# Shaping a nanobody against a tRNA synthetase SAD domain protein

The target is a threonyl/alanyl tRNA synthetase SAD domain-containing protein from Bacteroidales, or possibly one domain of it: METNIEINKPSPKFQDVSIAPMHTCEHIINRTMINLFGCGRSVSAHIEKKKSKLDYALESAPTEEDVKRLEETVNAVIAQGLDVSTEFITQEEAQGRFDLKRLPDDASETVRVVKVGNYDECLCLGTHVKNTSEIGTFKVISHDWNEEAKRWRMRFKLVAP

The starting binder is a nanobody of 121 residues: EVQLVESGGRLVRTGGSLRLSCAASGDTKSINLMGWFRQAPGKEREVVAEILIEFDITWHADFVKGRFTISRDNAKNTVYLQMNSLKPEDTAVYYCAARSVGEPNGLLKHWGQGTQVTVSS

Folding the sequences together gives this model.
């Protein structure tokens, strides 16, 4: 479940600038998971100031080497100092570019697109940094695997630049 | 769809160097990740190095850092593995693998046939 696809007027949580580095990092993590492991974006996200967690639907548990690959690659992307930009487009313009099924029932005719350089592009109403150099260092704290649910939960923090 | 052909594997002496090549053909515009894996007899396949194609972001396993370097020639859809300071424990079949955008299940779906590298004492 993505909590970041919202309407023209985002909730107070999405406007909290103190979590902007975490939100932008979430986008980089999602695209990196897609790029490295071929999965979808997170199915659940809890983004907070000090620690955040993301859940992914995977067919098998990532190995410790997989987690290291993720961590190092996300940080390599952050280190490229990518510009983060936003634009508003109509739902009509978004057709064919984005999955609109996740929009809330009360979504307005316009949706917001967040671009992290040319690395990721998705609908999101949360606050973001202006450049990935503001994120700091991504650090995986812990992770666990639920075999019955085929779900991987990864907890992470950011170490300030 | 996507076809991968490795070349360059051969017998070399300890301390020697070797360069492997992996040529990709077919629907190469959809490839977002390429990498090198190896499998020694009786051992599980292990990742050696990877590259995110669009961004030239590379990753190398610790057991090869400083000795092996993955690189690419975008104009020829070719990925390389430069192998220096070779050791007998590097003896293995080396596989090129790739994943395309939108492929499900998280696994690398496209694999070459492999090229044998043998490092003698």
């Amino acid at each position: 479940m993505e909590t970041n696809i919202e309407i023209n007027k985002p909730s107070p949580k999405f406007q909290d600038v103190s979590i902007a580095p975490m939100h932008t990092c979430e986008h980089i993590i999602n695209r990196t998971m897609i790029n490295l492991f071929g999965c979808g974006r997170s199915v659940s996200a809890h983004i907070e100031k000090k620690k955040s967690k993301l859940d992914y639907a995977l067919e098998s548990a990532p190995t410790e080497e997989d987690v290291k690959r993720l961590e190092e690659t996300v940080n390599a992307v952050i280190a490229q100092g990518l510009d983060v930009s936003t634009e508003f487009i109509t739902q009509e313009e978004a057709q064919g570019r984005f999955d609109l099924k996740r929009l809330p029932d009360d979504a307005s005719e316009t949706v917001r697109v967040v671009k992290v350089g040319n690395y990721d592009e998705c609908l999101c109403l949360g606050t973001h940094v202006k450049n990935t150099s503001e994120i700091g260092t991504f650090k995986v704290i812990s992770h666990d695997w639920n075999e019955e649910a085929k779900r991987w939960r990864m907890r992470f923090k950011l170490v300030a630049p | 769809e996507v076809q991968l052909v490795e070349s360059g594997g051969r017998l070399v002496r300890t301390g020697g160097s070797l360069r492997l090549s992996c040529a990709a053909s077919g629907d190469t515009k959809s490839i977002n990740l390429m990498g090198w894996f190896r499998q020694a007899p009786g051992k599980e396949r292990e990742v050696v190095a990877e590259i995110l194609i669009e961004f030239d972001i590379t990753w190398h396993a610790d057991f090869v850092k400083g000795r092996f370097t993955i690189s690419r020639d975008n104009a020829k859809n070719t990925v390389y593995l430069q192998m220096n300071s070779l050791k007998p424990e590097d003896t293995a079949v080396y596989y090129c693998a790739a994943r395309s955008v939108g492929e499900p299940n998280g696994l690398l779906k496209h694999w070459g046939q492999g090229t044998q590298v043998t490092v003698s004492s």

Residues are numbered sequentially along each chain, without an antibody numbering scheme. All structures and binding outcomes here are computed predictions, not measurements.

The site is largely helical. One target helix carries I34 to F37 and leads into a loop at G38 and C39. Another presents the charged E65, K68, R69 and E72, followed by A76, V77 and Q80. Nearby lie the target's L82, N118 and Y119.

At the start, the binder's CDR1 and CDR3 meet target N35 and L36, while CDR2 reaches from the charged stretch across to target Y119. Each variant makes one replacement in the parent, meaning the best design so far.

## The CDR2 tip and the CDR3 loop

The predicted verdict on E54V, in CDR2, is improved binding. The glutamate hydrogen-bonds to target N118, whereas valine rests against target Y119, and the binder's neighboring F55 gains contact with target Q80 and L82. Compact nonpolar packing seems to be worth more here than the hydrogen bond. This variant becomes the parent.

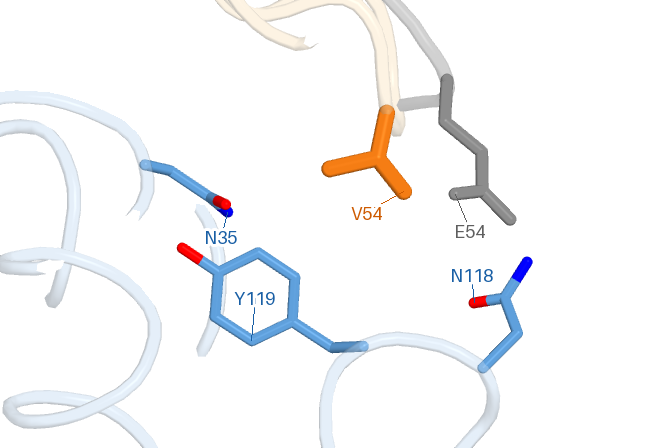
E54V beside target N35, N118 and Y119, with the old side chain in gray, the new one in orange and target residues in blue. Throughout, dashed lines are the polar contacts of just the one model drawn; only those that persist from model to model count as bonds in the text.

The model estimates that N105S, in CDR3, diminishes binding. The asparagine lies against target E59, and its backbone hydrogen-bonds to that of target G38. Serine only grazes target F37 and G38, which suggests that a side chain can help hold a backbone bond in place. The parent keeps N105.

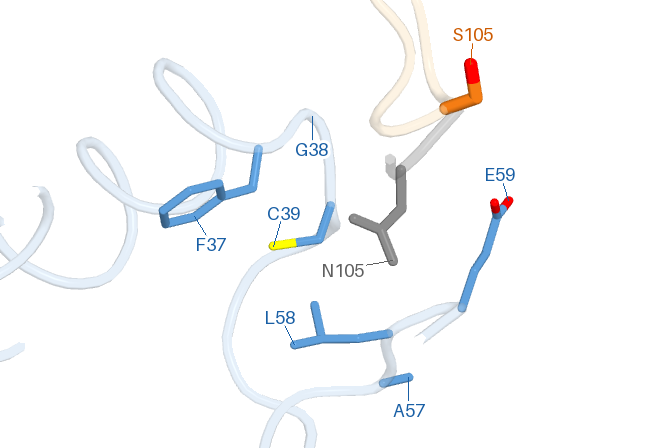
N105S with target F37, G38, C39 and E59.

Predicted affinity improves with F55L, in CDR2. Phenylalanine touches target Q80, L82, N118 and Y119. Leucine keeps L82 and Y119 and trades the polar pair for V77, so it may fit the hydrophobic part of this patch better.

Elsewhere, binder I57 meets target Q80 and binder K65 forms a salt bridge with target E72, although binder D62 also comes close to that acid. F55L is carried forward alongside E54V.

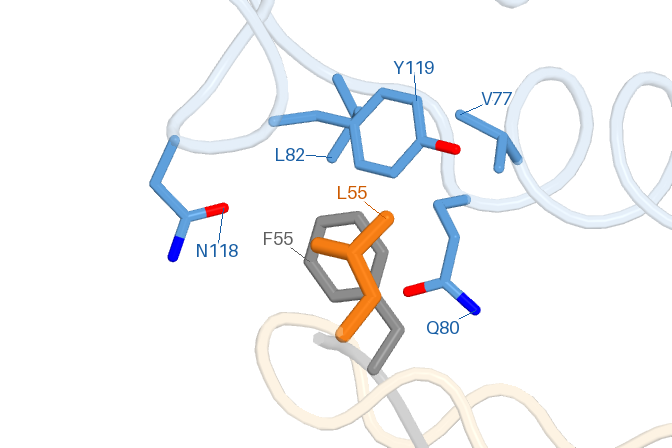
F55L among target V77, Q80, L82, N118 and Y119.

For I57L, also in CDR2, the computed verdict is weaker binding. Both isomers sit against target A76, V77 and Q80, so the contacts do not explain the loss. Isoleucine's branch near the backbone may suit the local shape better, and I57 stays.

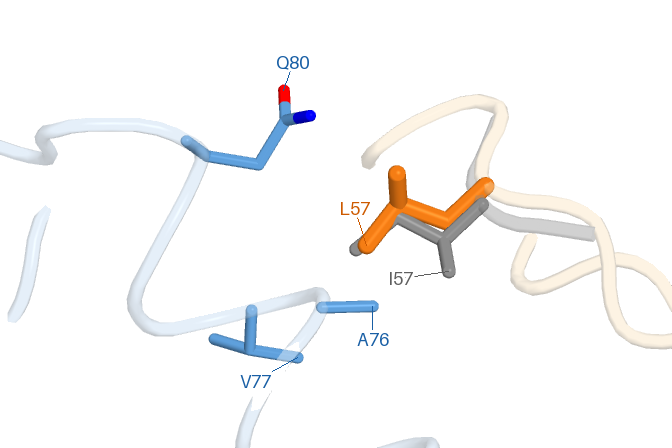
I57L with target A76, V77 and Q80.

The model expects S100D, in CDR3, to reduce binding. Neither residue holds a stable contact with the target, and binder D62 moves away from the like charge of target E72, which should be no disadvantage. The cause is unclear, and the replacement is dropped.

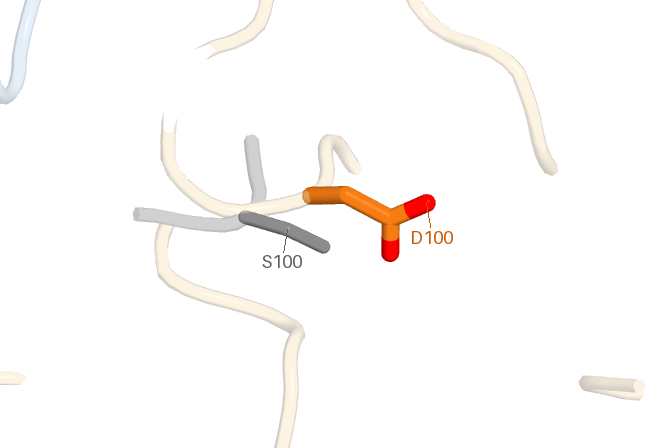
S100D, with no target residue near enough to draw.

## Along CDR2 and the outer part of CDR3

Modelled affinity falls sharply with W59D, in CDR2. The tryptophan lies against target R69 and E72 and hydrogen-bonds to E72. With aspartate, the model cannot place the binder reliably. Losing a broad packing surface and putting a negative charge near target E72 could both contribute. W59 is retained.

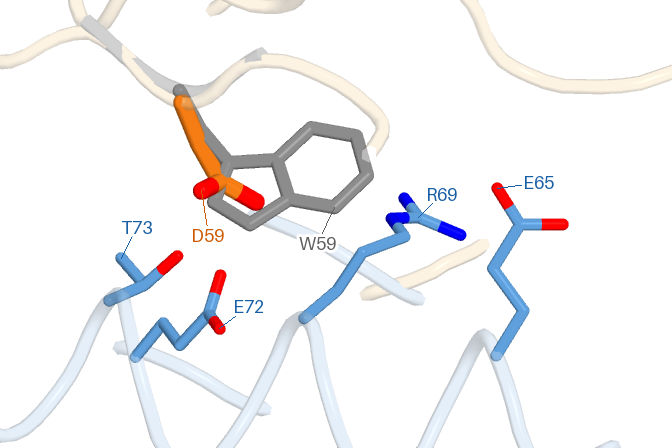
W59D laid onto the parent's pose, with target E65, R69, E72 and T73.

The verdict on E103S, in CDR3, is that predicted binding holds about steady. Neither glutamate nor serine engages the target consistently, so this charge appears to matter little. The parent is unchanged.

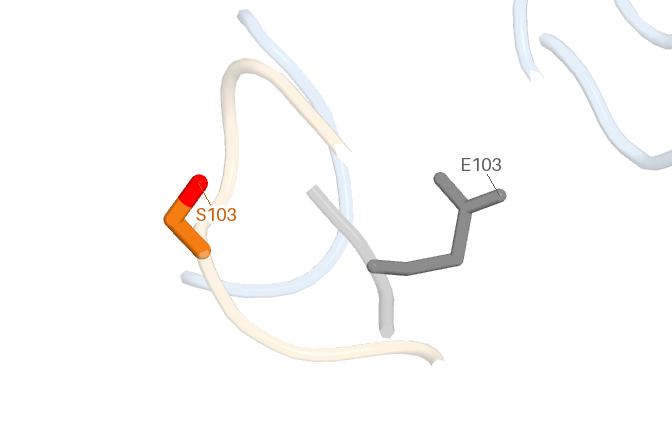
E103S, with the parent laid onto the new pose and no target residue close enough to show.

The model estimates that L55W, in CDR2, greatly diminishes binding. Leucine nestles against target V77, L82 and Y119. Tryptophan keeps only Y119 of these, reaches target N35, and hydrogen-bonds to both the backbone and side chain of target N118.

Meanwhile, binder V54, I57 and L107 lose their respective contacts with target N118, A76 and I34. The bulky ring probably unsettles the wider interface at a cost that new hydrogen bonds cannot repay. L55 stays.

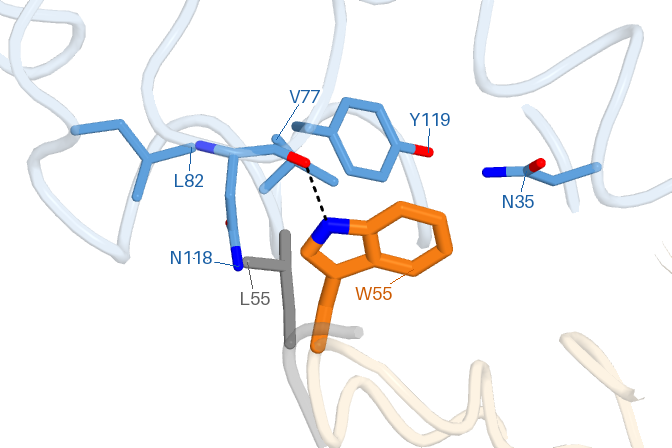
L55W among target N35, V77, L82, N118 and Y119.

Predicted affinity is compromised by V54M, next door. In the current parent, valine leans on target N118, and methionine does the same. The contacts offer no explanation, though a longer, more flexible chain may cost more to hold still. The parent keeps valine.

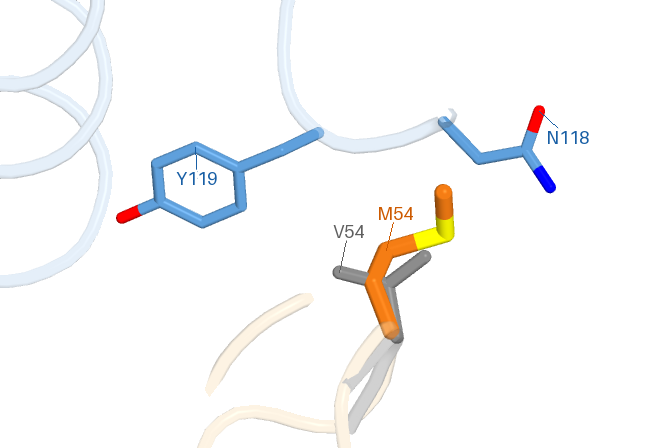
V54M beside target N118 and Y119.

## The CDR2 salt bridge and the packing around it

The computed verdict on E50D, in CDR2, is roughly unchanged binding. The shorter acid preserves the salt bridge to target R69, while binder E46 comes near the like-charged target E65. The ion pair seems to tolerate either length, but with no clear gain, E50 remains.

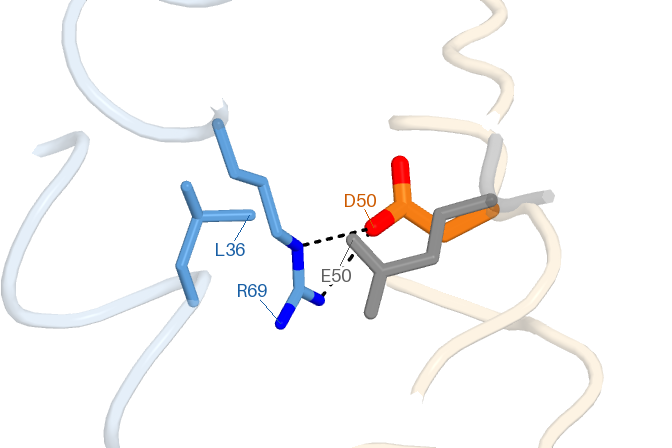
E50D with target L36 and R69.

The model predicts that L33S, in CDR1, weakens binding. Leucine presses against target L36, whereas serine merely brushes target N35, and binder L52 loses its own contact with N35. The leucine may both cover a hydrophobic spot and support neighboring packing, and it stays in the parent.

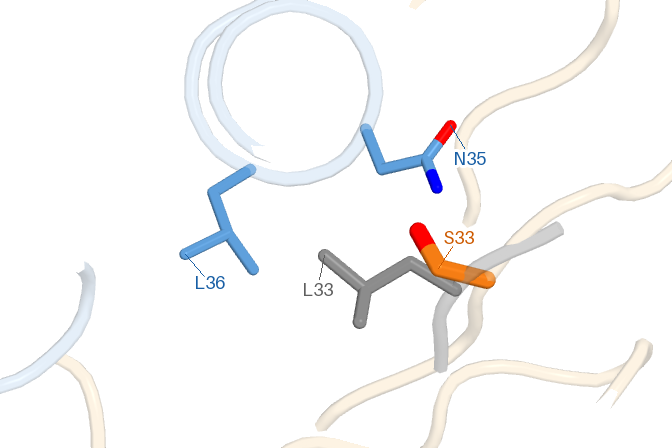
L33S next to target N35 and L36.

Expected affinity drops steeply with E50R, in CDR2. Glutamate pairs with target R69, while the arginine variant yields no trustworthy bound arrangement. The likely cause is that a bulky positive group now faces another positive charge. Together with the tolerated aspartate, this points to a need for an acid here. E50 is kept.

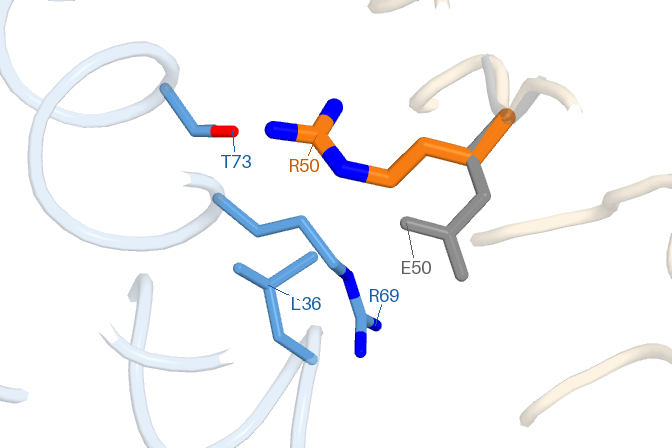
E50R laid onto the parent's pose, with target L36, R69 and T73.

For V54A, at the CDR2 tip, the predicted verdict is poorer binding. Valine's packing against target N118 dwindles to a faint touch with alanine. Since glutamate and methionine also trail valine, the position seems to favor a compact nonpolar group that is still large enough to reach the target. V54 stays.

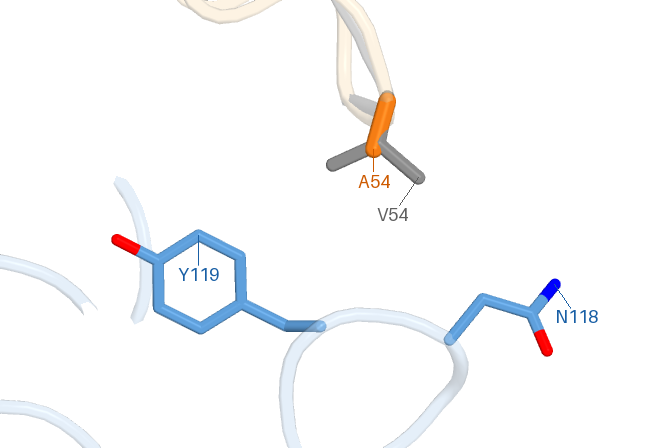
V54A beside target N118 and Y119.

## CDR3 and the target loop around G38

The model estimates that R99K, in CDR3, boosts binding. Arginine hydrogen-bonds to the backbone of target N35 and lies along N35, L36, F37 and G38. Lysine keeps the charge but makes no lasting target contact.

Other contacts shift too. Binder N32 moves its hydrogen bond to the backbone of target N35. Binder L55 takes over from I57 in touching target Q80 and hydrogen-bonds to it through its own backbone, and binder D62 is no longer close to target E72. Lysine's own contacts cannot explain the gain, but removing the arginine may let the rest of the binder settle better. R99K joins the parent.

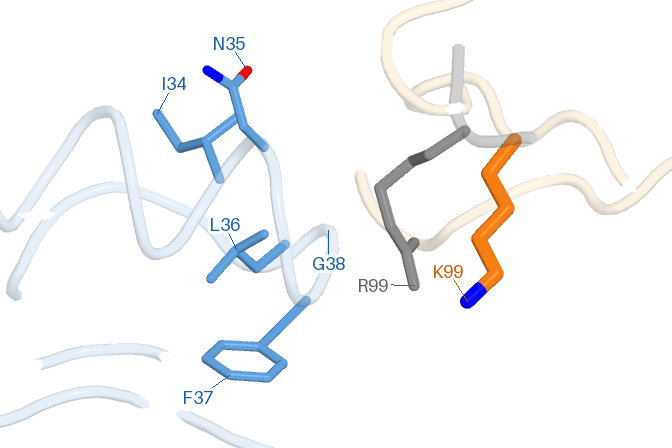
R99K with target I34, N35, L36, F37 and G38.

Computed affinity declines with G106T, in CDR3. Glycine makes a backbone-to-backbone hydrogen bond with target G38, while threonine has no persistent contact. Glycine can adopt backbone angles that a branched residue resists, and this bond may depend on them. The parent keeps G106.

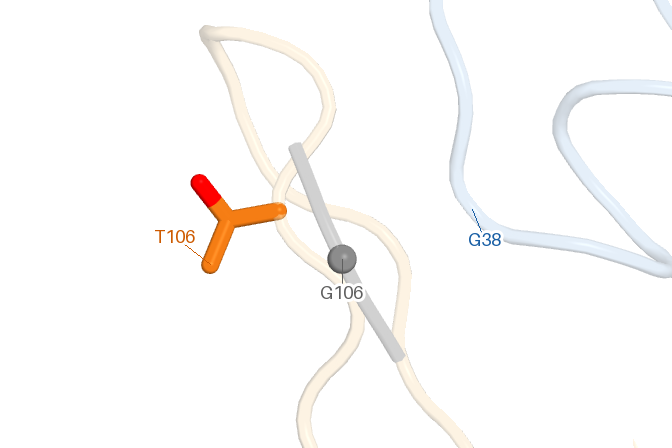
G106T beside target G38.

The modelled verdict on P104K, also in CDR3, is little change in binding. Proline has no stable target contact, and lysine only skims target G38. Binder L107 gains contact with target L36 as binder N105 loses it with target C39, changes that may offset each other. The replacement is not carried forward.

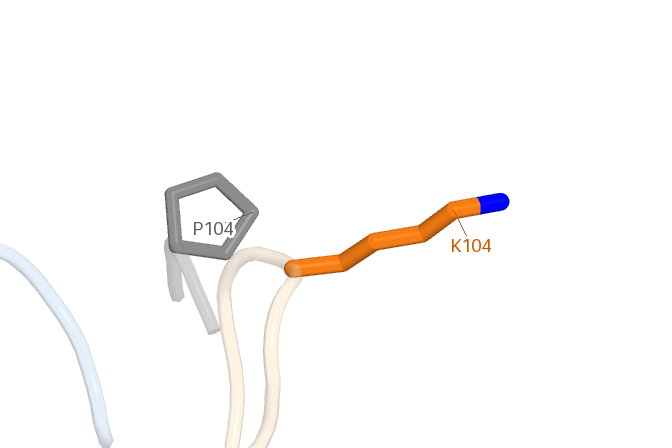
P104K, with the parent laid onto the new pose and no target residue near enough to draw.

## The whole interface

The best design is E54V/F55L/R99K. It is predicted to bind far better than the starting nanobody, and its interface is modelled with confidence.

Its sequence is: EVQLVESGGRLVRTGGSLRLSCAASGDTKSINLMGWFRQAPGKEREVVAEILIVLDITWHADFVKGRFTISRDNAKNTVYLQMNSLKPEDTAVYYCAAKSVGEPNGLLKHWGQGTQVTVSS

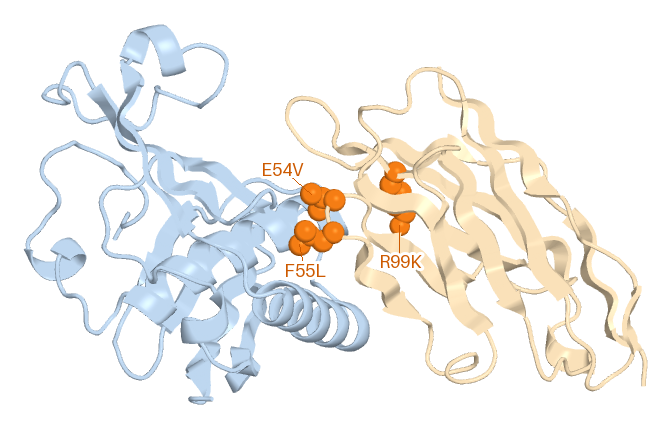
The final complex, with the target in pale blue, the binder in pale orange and the E54V/F55L/R99K side chains as orange spheres.

## What this target wants from a binder

The predictions favor a CDR2 with moderately sized, branched hydrophobic side chains. In the final design, binder V54 meets target N118 and Y119, binder L55 meets target V77, Q80 and Y119, and binder I57 covers target A76 and V77. Fit appears to count for more than bulk: valine beats both alanine and methionine at 54, leucine beats both aromatics tried at 55, and isoleucine beats leucine at 57.

Against the charged helix, the predictions favor an acid of either length at binder position 50 to pair with target R69, and tryptophan at 59 to lie across the target's long charged side chains. In CDR1, they favor leucine at 33 against target L36.

In CDR3, they favor keeping N105 and G106, where the binder's backbone meets target G38, and they prefer lysine to arginine at 99. Binder positions 103 and 104 tolerate the replacements tried.

The changes to avoid most, judging by predicted binding, are arginine at binder position 50, tryptophan at 55 and aspartate at 59. Serine at 33 or 105, aspartate at 100 and threonine at 106 carry smaller but clear predicted costs.